The target is bacterial osmotically inducible protein C.

Target sequence: MATFPGGHVNYKRDFTILADEPLELLGDNTAPNPQELLMAALNACLTVGYIVNTSIRNVEIYKFEIETTGKLDIRGFLGIDRNINHGYDEVQYIVCISSNGSNDQIEEIHQAVLKTSPNYANFFRSIHMNGKIEINR

Starting binder: MLVFRARRGRRTFEELRRDLVRFIRAVREANEGGDDELFPIEFRVRARLERVPSENGERLRVVYQFDEPTSGLPVVIE

Folding the sequences together gives this model.
């Protein structure tokens, strides 16, 4: 059970996410690869955004689908050429929505999602990375 | 033309290490050939919203589908 705001709750988080590689990257294809999981996280965040923004405008979603695609150059990933970007250069996404909203309402909702989605922002701009390594000898 | 043969199924750690070294070497050699179309791998992830029955009405869930990647590398699956 969870409460907001001003509440404090205890609950267990007991779930596991597996990652593998496709056959093309010498994996066993038993689970999505890390780059697919990254895009799945984007899709999940955007989907929540659409659910929230349609709900507050009293718009009912009948069907919703989002498709994301991205390309990686394996030479960057494998460290073969340091001048080749090792991440996505571009991520494309397509939202297909069926609802009782007008086209203008749906466009407004779309813009609101882009302005408020944490993972849209995480893809859109650089994030400062602070890390450390602890080596046990 | 680069052809890399991948064995389907479980490998020992030593077999995987050997295959990885051979794969990196093959990609390095192909890179010297200048054909940049061999190296991109494209991923496509779909998510759709599903309504499912529950004891107290409907519950929403997100269902993912991960398509087969598109790659220019000639990988043979055995």
């Amino acid at each position: 059970m969870a409460t907001f705001p001003g509440g404090h709750v205890n609950y267990k988080r007991d779930f596991t996410i597996l990652a593998d590689e496709p056959l093309e990257l010498l994996g066993d294809n038993t689970a999505p690869n890390p780059q697919e999981l990254l895009m799945a996280a984007l899709n999940a965040c955007l989907t929540v955004g659409y659910i929230v923004n349609t709900s507050i405008r009293n718009v009912e979603i009948y069907k919703f689908e989002i498709e994301t695609t991205g390309k990686l150059d394996i030479r960057g990933f494998l460290g073969i050429d340091r001048n080749i970007n090792h991440g996505y250069d571009e991520v494309q996404y397509i939202v297909c929505i069926s609802s009782n909203g007008s086209n203008d309402q749906i466009e407004e909702i779309h813009q609101a999602v882009l302005k408020t989605s944490p993972n849209y922002a995480n893809f859109f701009r650089s994030i400062h990375m602070n890390g450390k390594i602890e080596i046990n000898r | 033309m680069l052809v890399f043969r991948a064995r389907r199924g479980r490998r020992t750690f030593e077999e995987l290490r050997r295959d990885l070294v051979r794969f990196i070497r093959a990609v390095r050699e192909a890179n010297e050939g200048g054909d940049d179309e061999l190296f991109p791998i494209e991923f496509r992830v779909r998510a759709r919203l599903e309504r499912v029955p529950s004891e107290n009405g409907e519950r929403l869930r997100v269902v993912y589908q991960f398509d087969e990647p598109t790659s220019g590398l000639p990988v043979v699956i055995e």

Every structure and binding outcome here is a prediction from a computed model, and none is measured.

The first design makes three mutations in the starting binder, our initial template: Val45His, Ala47Trp and Phe66Arg. On the binder's second strand, Val45 touches target Glu36, Met39 and Ala40, and Ala47 touches target Asn43; on the third, Phe66 covers target Pro32, Glu36 and Ala40. According to the structural model, the trio decreases binding. Trp47 reaches further along the target helix, but His45 lets go of Glu36 and Arg66 finds no steady partner. Polar replacements probably suit this partly nonpolar patch poorly.

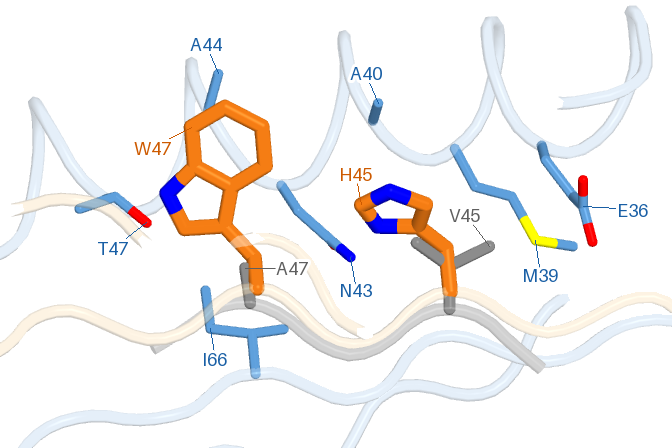
Val45His and Ala47Trp near target Met39, Ala40, Asn43 and Thr47, with old side chains gray, new ones orange and target residues blue. Each close-up shows one of several predicted models, with close polar atoms joined by dashes; the text follows the consensus of the predictions, so the two can differ.

Next come Ile24Val, Asp36Pro and Pro40Arg. The binder's helical Ile24 leans on target Leu78, its loop residue Asp36 pairs with target Arg75, and Pro40 grazes target Leu72 and Asp73. Predicted binding is on par with that of the template, which we keep. Val24 still reaches Leu78, Arg40 makes only glancing contacts, and Pro36 gives up the salt bridge, suggesting that this ion pair is dispensable.

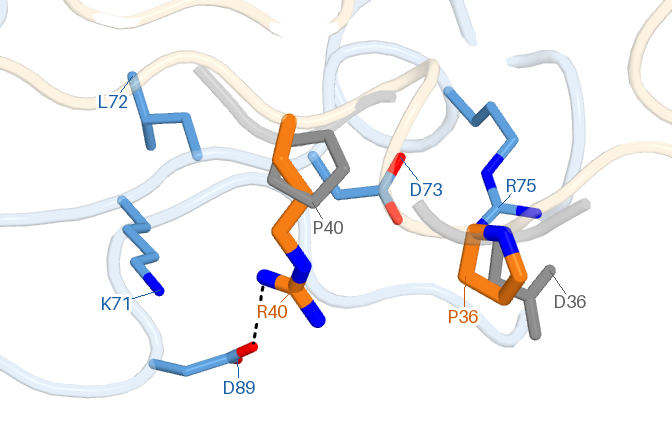
Pro40Arg and Asp36Pro beside target Lys71, Asp73, Arg75 and Asp89.

Glu42Gln and Tyr64Phe alter two strand residues: Glu42 lies against target Lys71, and Tyr64 rests on target Ala40 and hydrogen-bonds to its backbone. When the pair is modeled, the complex is stabilized, and this becomes the template. Gln42 stays on Lys71, while binder Phe64 loses the hydrogen bond but adds target Ala44, and binder Leu60 meets target Ile51. A snugger fit along this helix may be responsible, though neither mutation is tested alone.

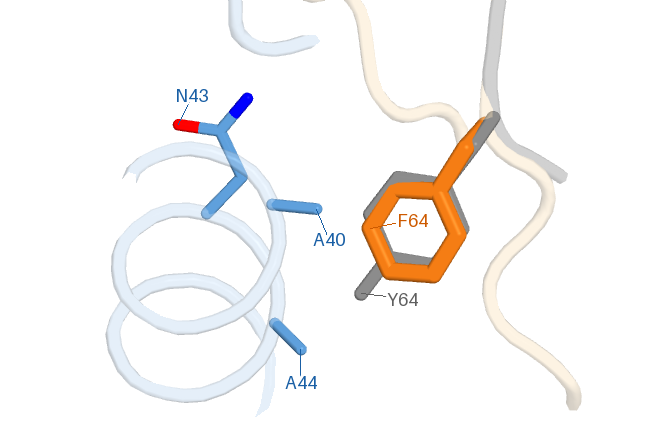
Tyr64Phe against target Ala40, Asn43 and Ala44.

Arg10Asp and Phe39Leu both fall in binder loops. Arg10 has no steady contact, whereas Phe39 sits against target Ile74 and Arg75. This binder should bind less avidly than the template. Asp10 is also unengaged, and Leu39 keeps the backbone hydrogen bond to Ile74 but loses the packing there, so leucine may be a poor substitute for the broad ring.

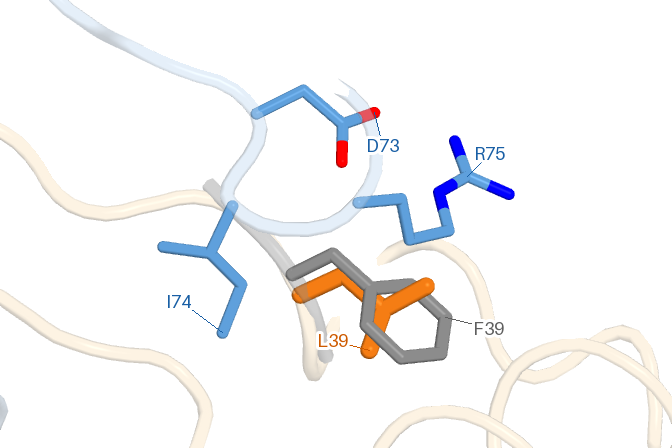
Phe39Leu beside target Asp73, Ile74 and Arg75.

Now take Ala6Glu, Arg48Gln and Pro69Val. Binder Ala6 has no regular partner, Arg48 lies along target Glu65, and the loop residue Pro69 touches target Pro22. Following these mutations, the binder is predicted to bind more weakly. Gln48 and Val69 keep those partners, and small gains and losses occur elsewhere, so the contacts offer no clear explanation.

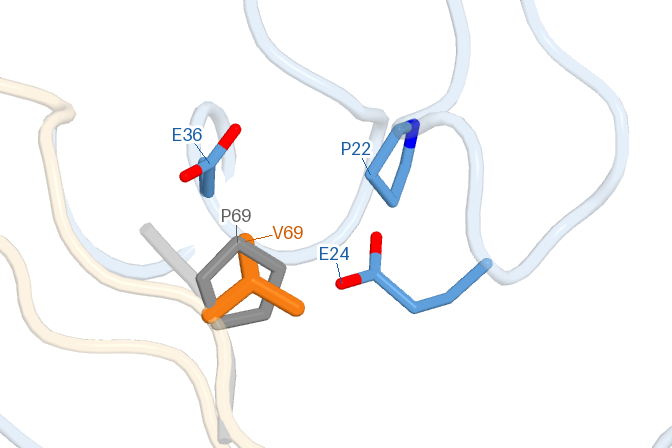
Pro69Val near target Pro22, Glu24 and Glu36.

Phe39Asp, Ile41Val and Ala47Glu run along the binder edge that pairs with the target's sheet. The old side chains touch target Ile74 and Arg75, Leu25 and Leu72, and Asn43, respectively. The computed result is a large regression from the template. Asp39 disengages, backbone hydrogen bond included, and Val41 retains only its backbone bond. Glu47 adds hydrogen bonds to target Ala44 and Thr47, which presumably cannot repay the lost hydrophobic packing and the cost of confining a charge.

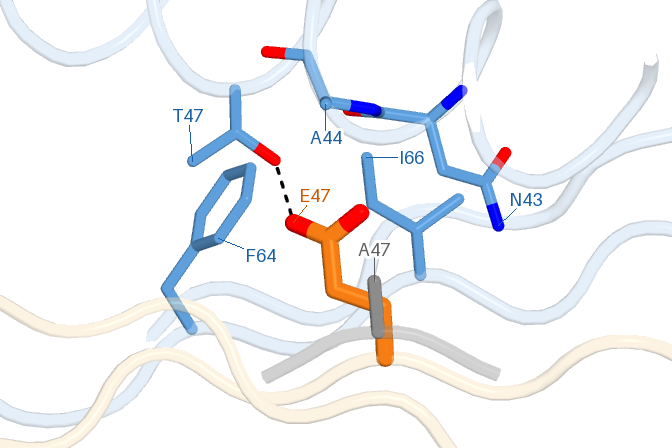
Ala47Glu among target Asn43, Ala44, Thr47 and Ile66.

Pro69Asn and Leu73Glu change a binder loop where Pro69 meets target Pro22 and Leu73 meets target Ile74. In the structural model, they decrease binding. Asn69 still touches Pro22, but Glu73 makes no lasting contact, plausibly because a carboxylate is a poor neighbor for isoleucine. Losing proline may also loosen the loop: both replacements at 69 come with binder Ile77 leaving target Leu23.

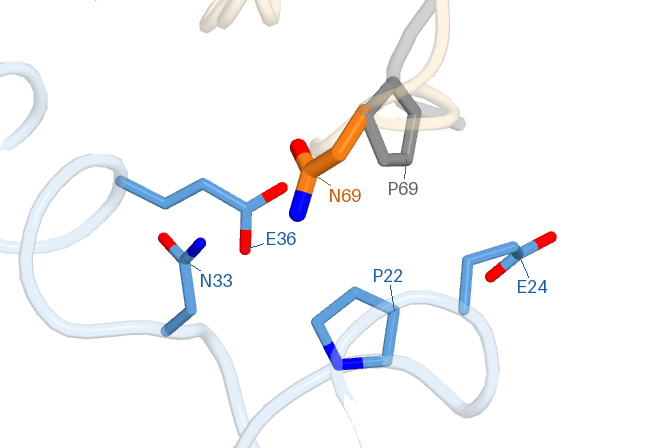
Pro69Asn near target Pro22, Glu24, Asn33 and Glu36.

The next design combines Arg11Ser, Ala26Glu and Val27Ala. Binder Arg11 skims the target loop around Leu26; on the binder helix, Ala26 is unengaged and Val27 nestles among target Ile74, Leu78 and Ile80. Modeled binding matches that of the template, which stays. Ser11 and Glu26 have no steady partners, and Ala27 only brushes the patch. A new contact between binder Val75 and target Leu23 may compensate.

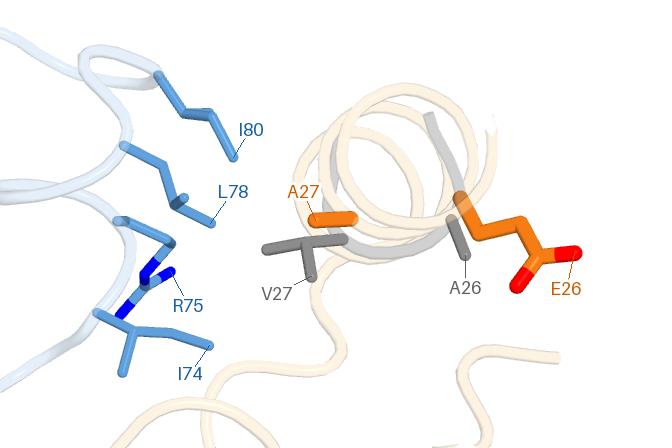
Val27Ala and Ala26Glu near target Ile74, Leu78 and Ile80.

Leu20Lys and Phe66Leu replace a helix residue resting on target Leu26 and the ring spanning target Pro32, Glu36 and Ala40. Once they are modeled, the complex is destabilized. Lys20 hardly reaches Leu26 and Leu66 falls short of Ala40, so either loss of nonpolar contact could be responsible.

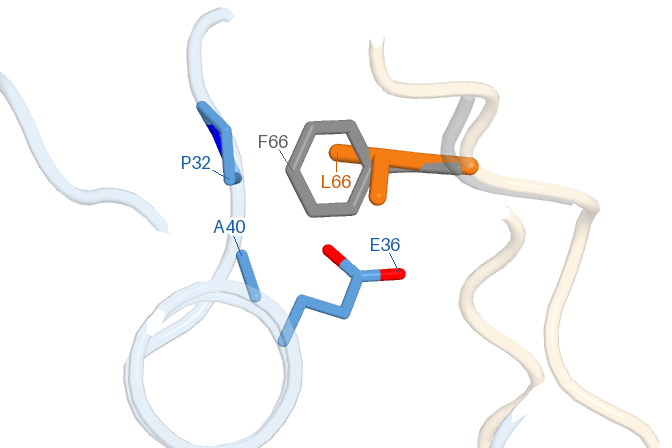
Phe66Leu against target Pro32, Glu36 and Ala40.

Met1Glu, Arg11Ser and Pro40Arg involve peripheral binder residues: Met1 has no steady contact, Arg11 grazes target Leu26 through Asp28, and Pro40 grazes target Lys71 through Asp73. This design should bind about as avidly as the template, and is not kept. Glu1 and Ser11 stay free. Arg40 forms a salt bridge with target Asp73 but also approaches target Arg75, so attraction and repulsion may cancel.

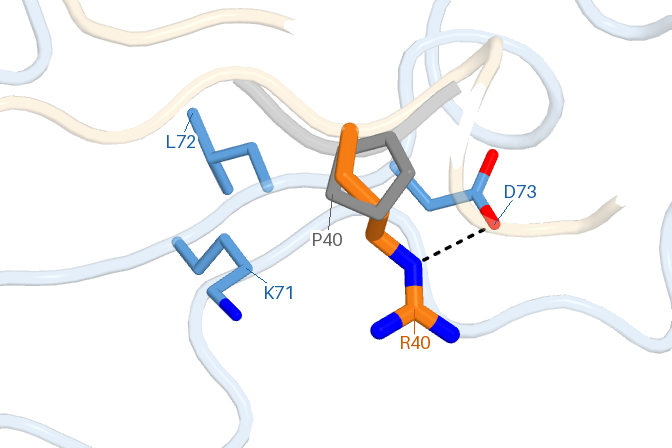
Pro40Arg beside target Lys71, Leu72 and Asp73.

Phe39Ala and Phe43Leu exchange two binder rings, the first lying on target Ile74 and Arg75, the second on target Asn33, Gln35 and Glu36. With these mutations, the binder is expected to bind far more weakly. Ala39 loses both packing and its backbone hydrogen bond, and Leu43 loses Asn33. As with aspartate at 39, the nearby salt bridge to Arg75 also goes, suggesting that a large hydrophobic side chain holds this loop in place.

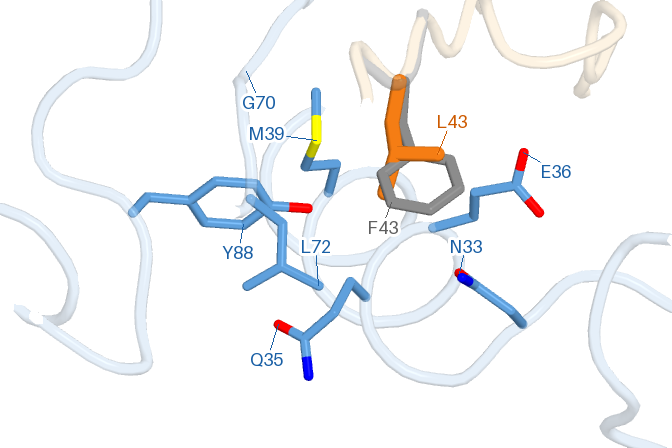
Phe43Leu among target Asn33, Gln35, Glu36 and Tyr88.

Then come Pro40Arg, Leu60Pro and Phe64Gln. Binder Pro40 skims the target strand around Leu72; on the third strand, Leu60 touches target Ile51 and binder Phe64 covers target Ala40 and Ala44. Predicted binding is better than that of the template, so all three are carried forward. Gln64 stays against Ala40 and hydrogen-bonds to its backbone and to target Asn43. Arg40 pairs with target Asp73, while Pro60 loses contact. Since Pro40Arg appears in two earlier neutral designs, glutamine's hydrogen bonds are a tempting explanation, but their effect is not isolated.

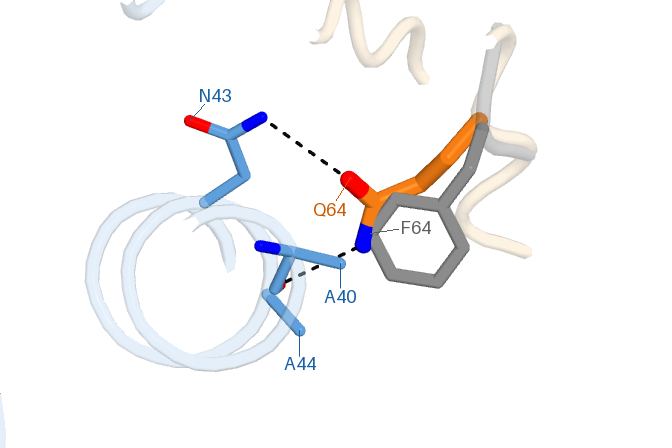
Phe64Gln against target Ala40, Asn43 and Ala44.

Val27Ile, Asn31Ser and Val62Ile follow. In the binder helix, Val27 touches target Ile74, Leu78 and Ile80, and Asn31 hydrogen-bonds to target Arg75; the strand residue Val62 touches target Thr47. The prediction is an improvement, and this design takes over as template. Ile27 keeps Ile74 and Ile80, Ser31 preserves the hydrogen bond, and Ile62 adds target Ala44. Binder Phe23, Leu49 and Arg51 gain contacts too, so slightly larger branched side chains may seat the whole binder better.

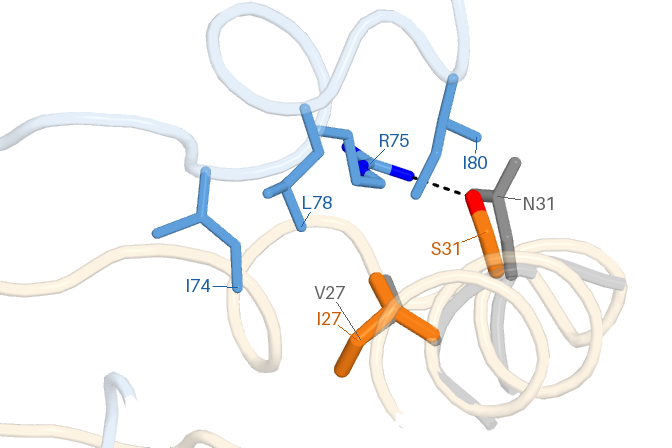
Val27Ile and Asn31Ser beside target Ile74, Arg75, Leu78 and Ile80.

Ile41Tyr, Arg46Asn and Ser71Ala replace binder residues that lie on target Leu25, lie on target Glu67 and graze target Glu24, respectively. According to the model, they reduce binding. Tyr41 adds contacts with target Glu24 and Ile74, but binder Phe23 loses Ile74, Asn46 only skims the target, and Ala71 is unengaged. Crowding by tyrosine or removal of an arginine beside acidic residues could account for this.

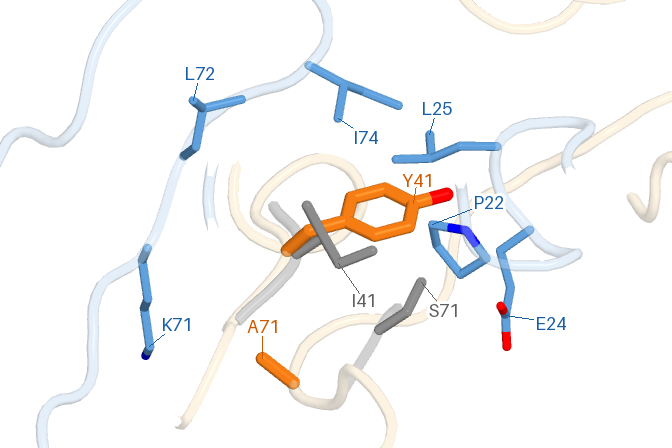
Ile41Tyr and Ser71Ala near target Glu24, Leu25, Leu72 and Ile74.

Consider Ile27Tyr, Asp36Ala and Phe43Arg. Binder Ile27 rests on target Ile74 and Ile80, Asp36 pairs with target Arg75, and Phe43 lies over target Asn33, Gln35 and Glu36. This binder should bind much less avidly than the template. Tyr27 merely brushes Ile80, and Ala36 cannot form the salt bridge. Arg43 keeps the ring's neighbors and even hydrogen-bonds to Asn33, so I suspect the cost of burying its charge, together with a tyrosine too large for its site.

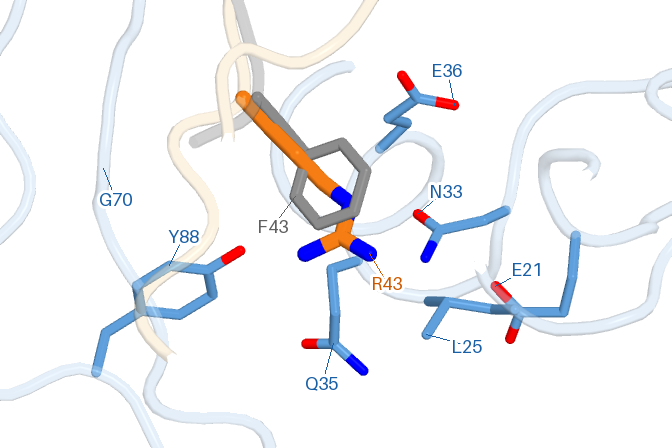
Phe43Arg among target Leu25, Asn33, Gln35 and Glu36.

Another design carries Glu37Arg, Phe39Leu and Ile62Arg. In the template, Glu37 forms a salt bridge with target Lys71, Phe39 leans on target Arg75, and Ile62 covers target Ala44 and Thr47. After these mutations, computed binding is weaker. Leu39 keeps the same partners, but Arg37 loses the salt bridge and Arg62 loses Ala44. Positive charge probably suits neither the lysine's surroundings nor that helix face.

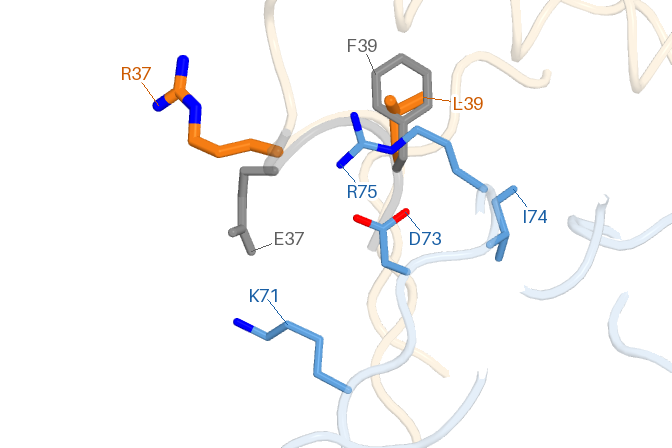
Phe39Leu and Glu37Arg beside target Lys71, Ile74 and Arg75.

Ser31Ala, Ala47Ile and Leu49Phe change the serine bonded to target Arg75, the alanine against target Asn43, and the leucine among target Ile51, Ile61 and Phe64. The modeled result is a regression from the template. Ala31 forfeits the hydrogen bond. Ile47 and Phe49 both touch more of the target, yet binder Arg11, Phe23 and Ile24 lose contacts, as though added bulk on the strand shifts the rest of the binder.

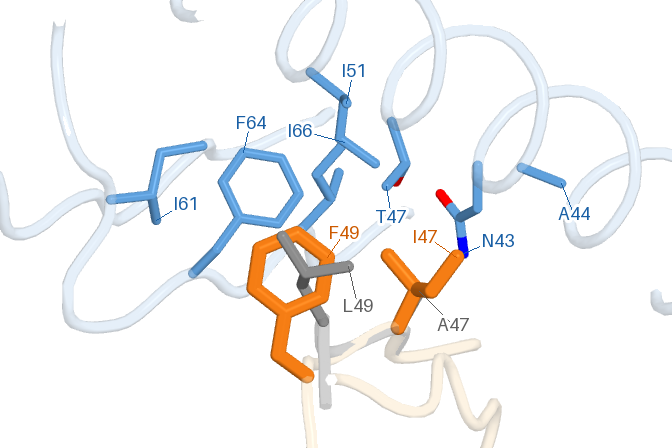
Ala47Ile and Leu49Phe among target Asn43, Thr47, Ile51 and Phe64.

The best design overall therefore carries Val27Ile, Asn31Ser, Pro40Arg, Glu42Gln, Leu60Pro, Val62Ile and Tyr64Gln, the last by way of phenylalanine. It is predicted to bind far better than the starting binder, with a confidently modeled interface.

Final binder: MLVFRARRGRRTFEELRRDLVRFIRAIREASEGGDDELFRIQFRVRARLERVPSENGERPRIVQQFDEPTSGLPVVIE

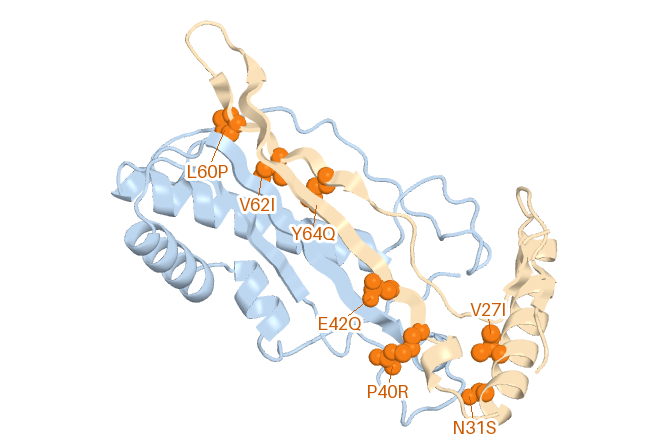
The final complex, with the target pale blue, the binder pale orange and side chains that differ from the start as orange spheres.

For this target, the predictions favor a binder whose residues 39 to 49 pair, backbone to backbone, with target Phe64 through Ile74. Along that edge they favor phenylalanine at 39 and 43, aliphatic side chains at 41, 45 and 49, and a small alanine at 47. Facing the target helix, the preferred binder residues are Ile62, a hydrogen-bonding Gln64 and an aromatic Phe66. Hydrophobic binder residues at 20, 23, 24, 27 and 73 cover target Leu25, Leu26, Ile74, Leu78 and Ile80, while a neutral polar residue at 31 and an acid at 37 meet target Arg75 and Lys71.

The predictions disfavor charges at the hydrophobic positions, smaller replacements for the rings at 39, 43 and 66, bulk at 47 and loss of binder Pro69, and they are more forgiving at 11, 36 and 40. Because every design changes several residues together, each of these preferences remains an inference.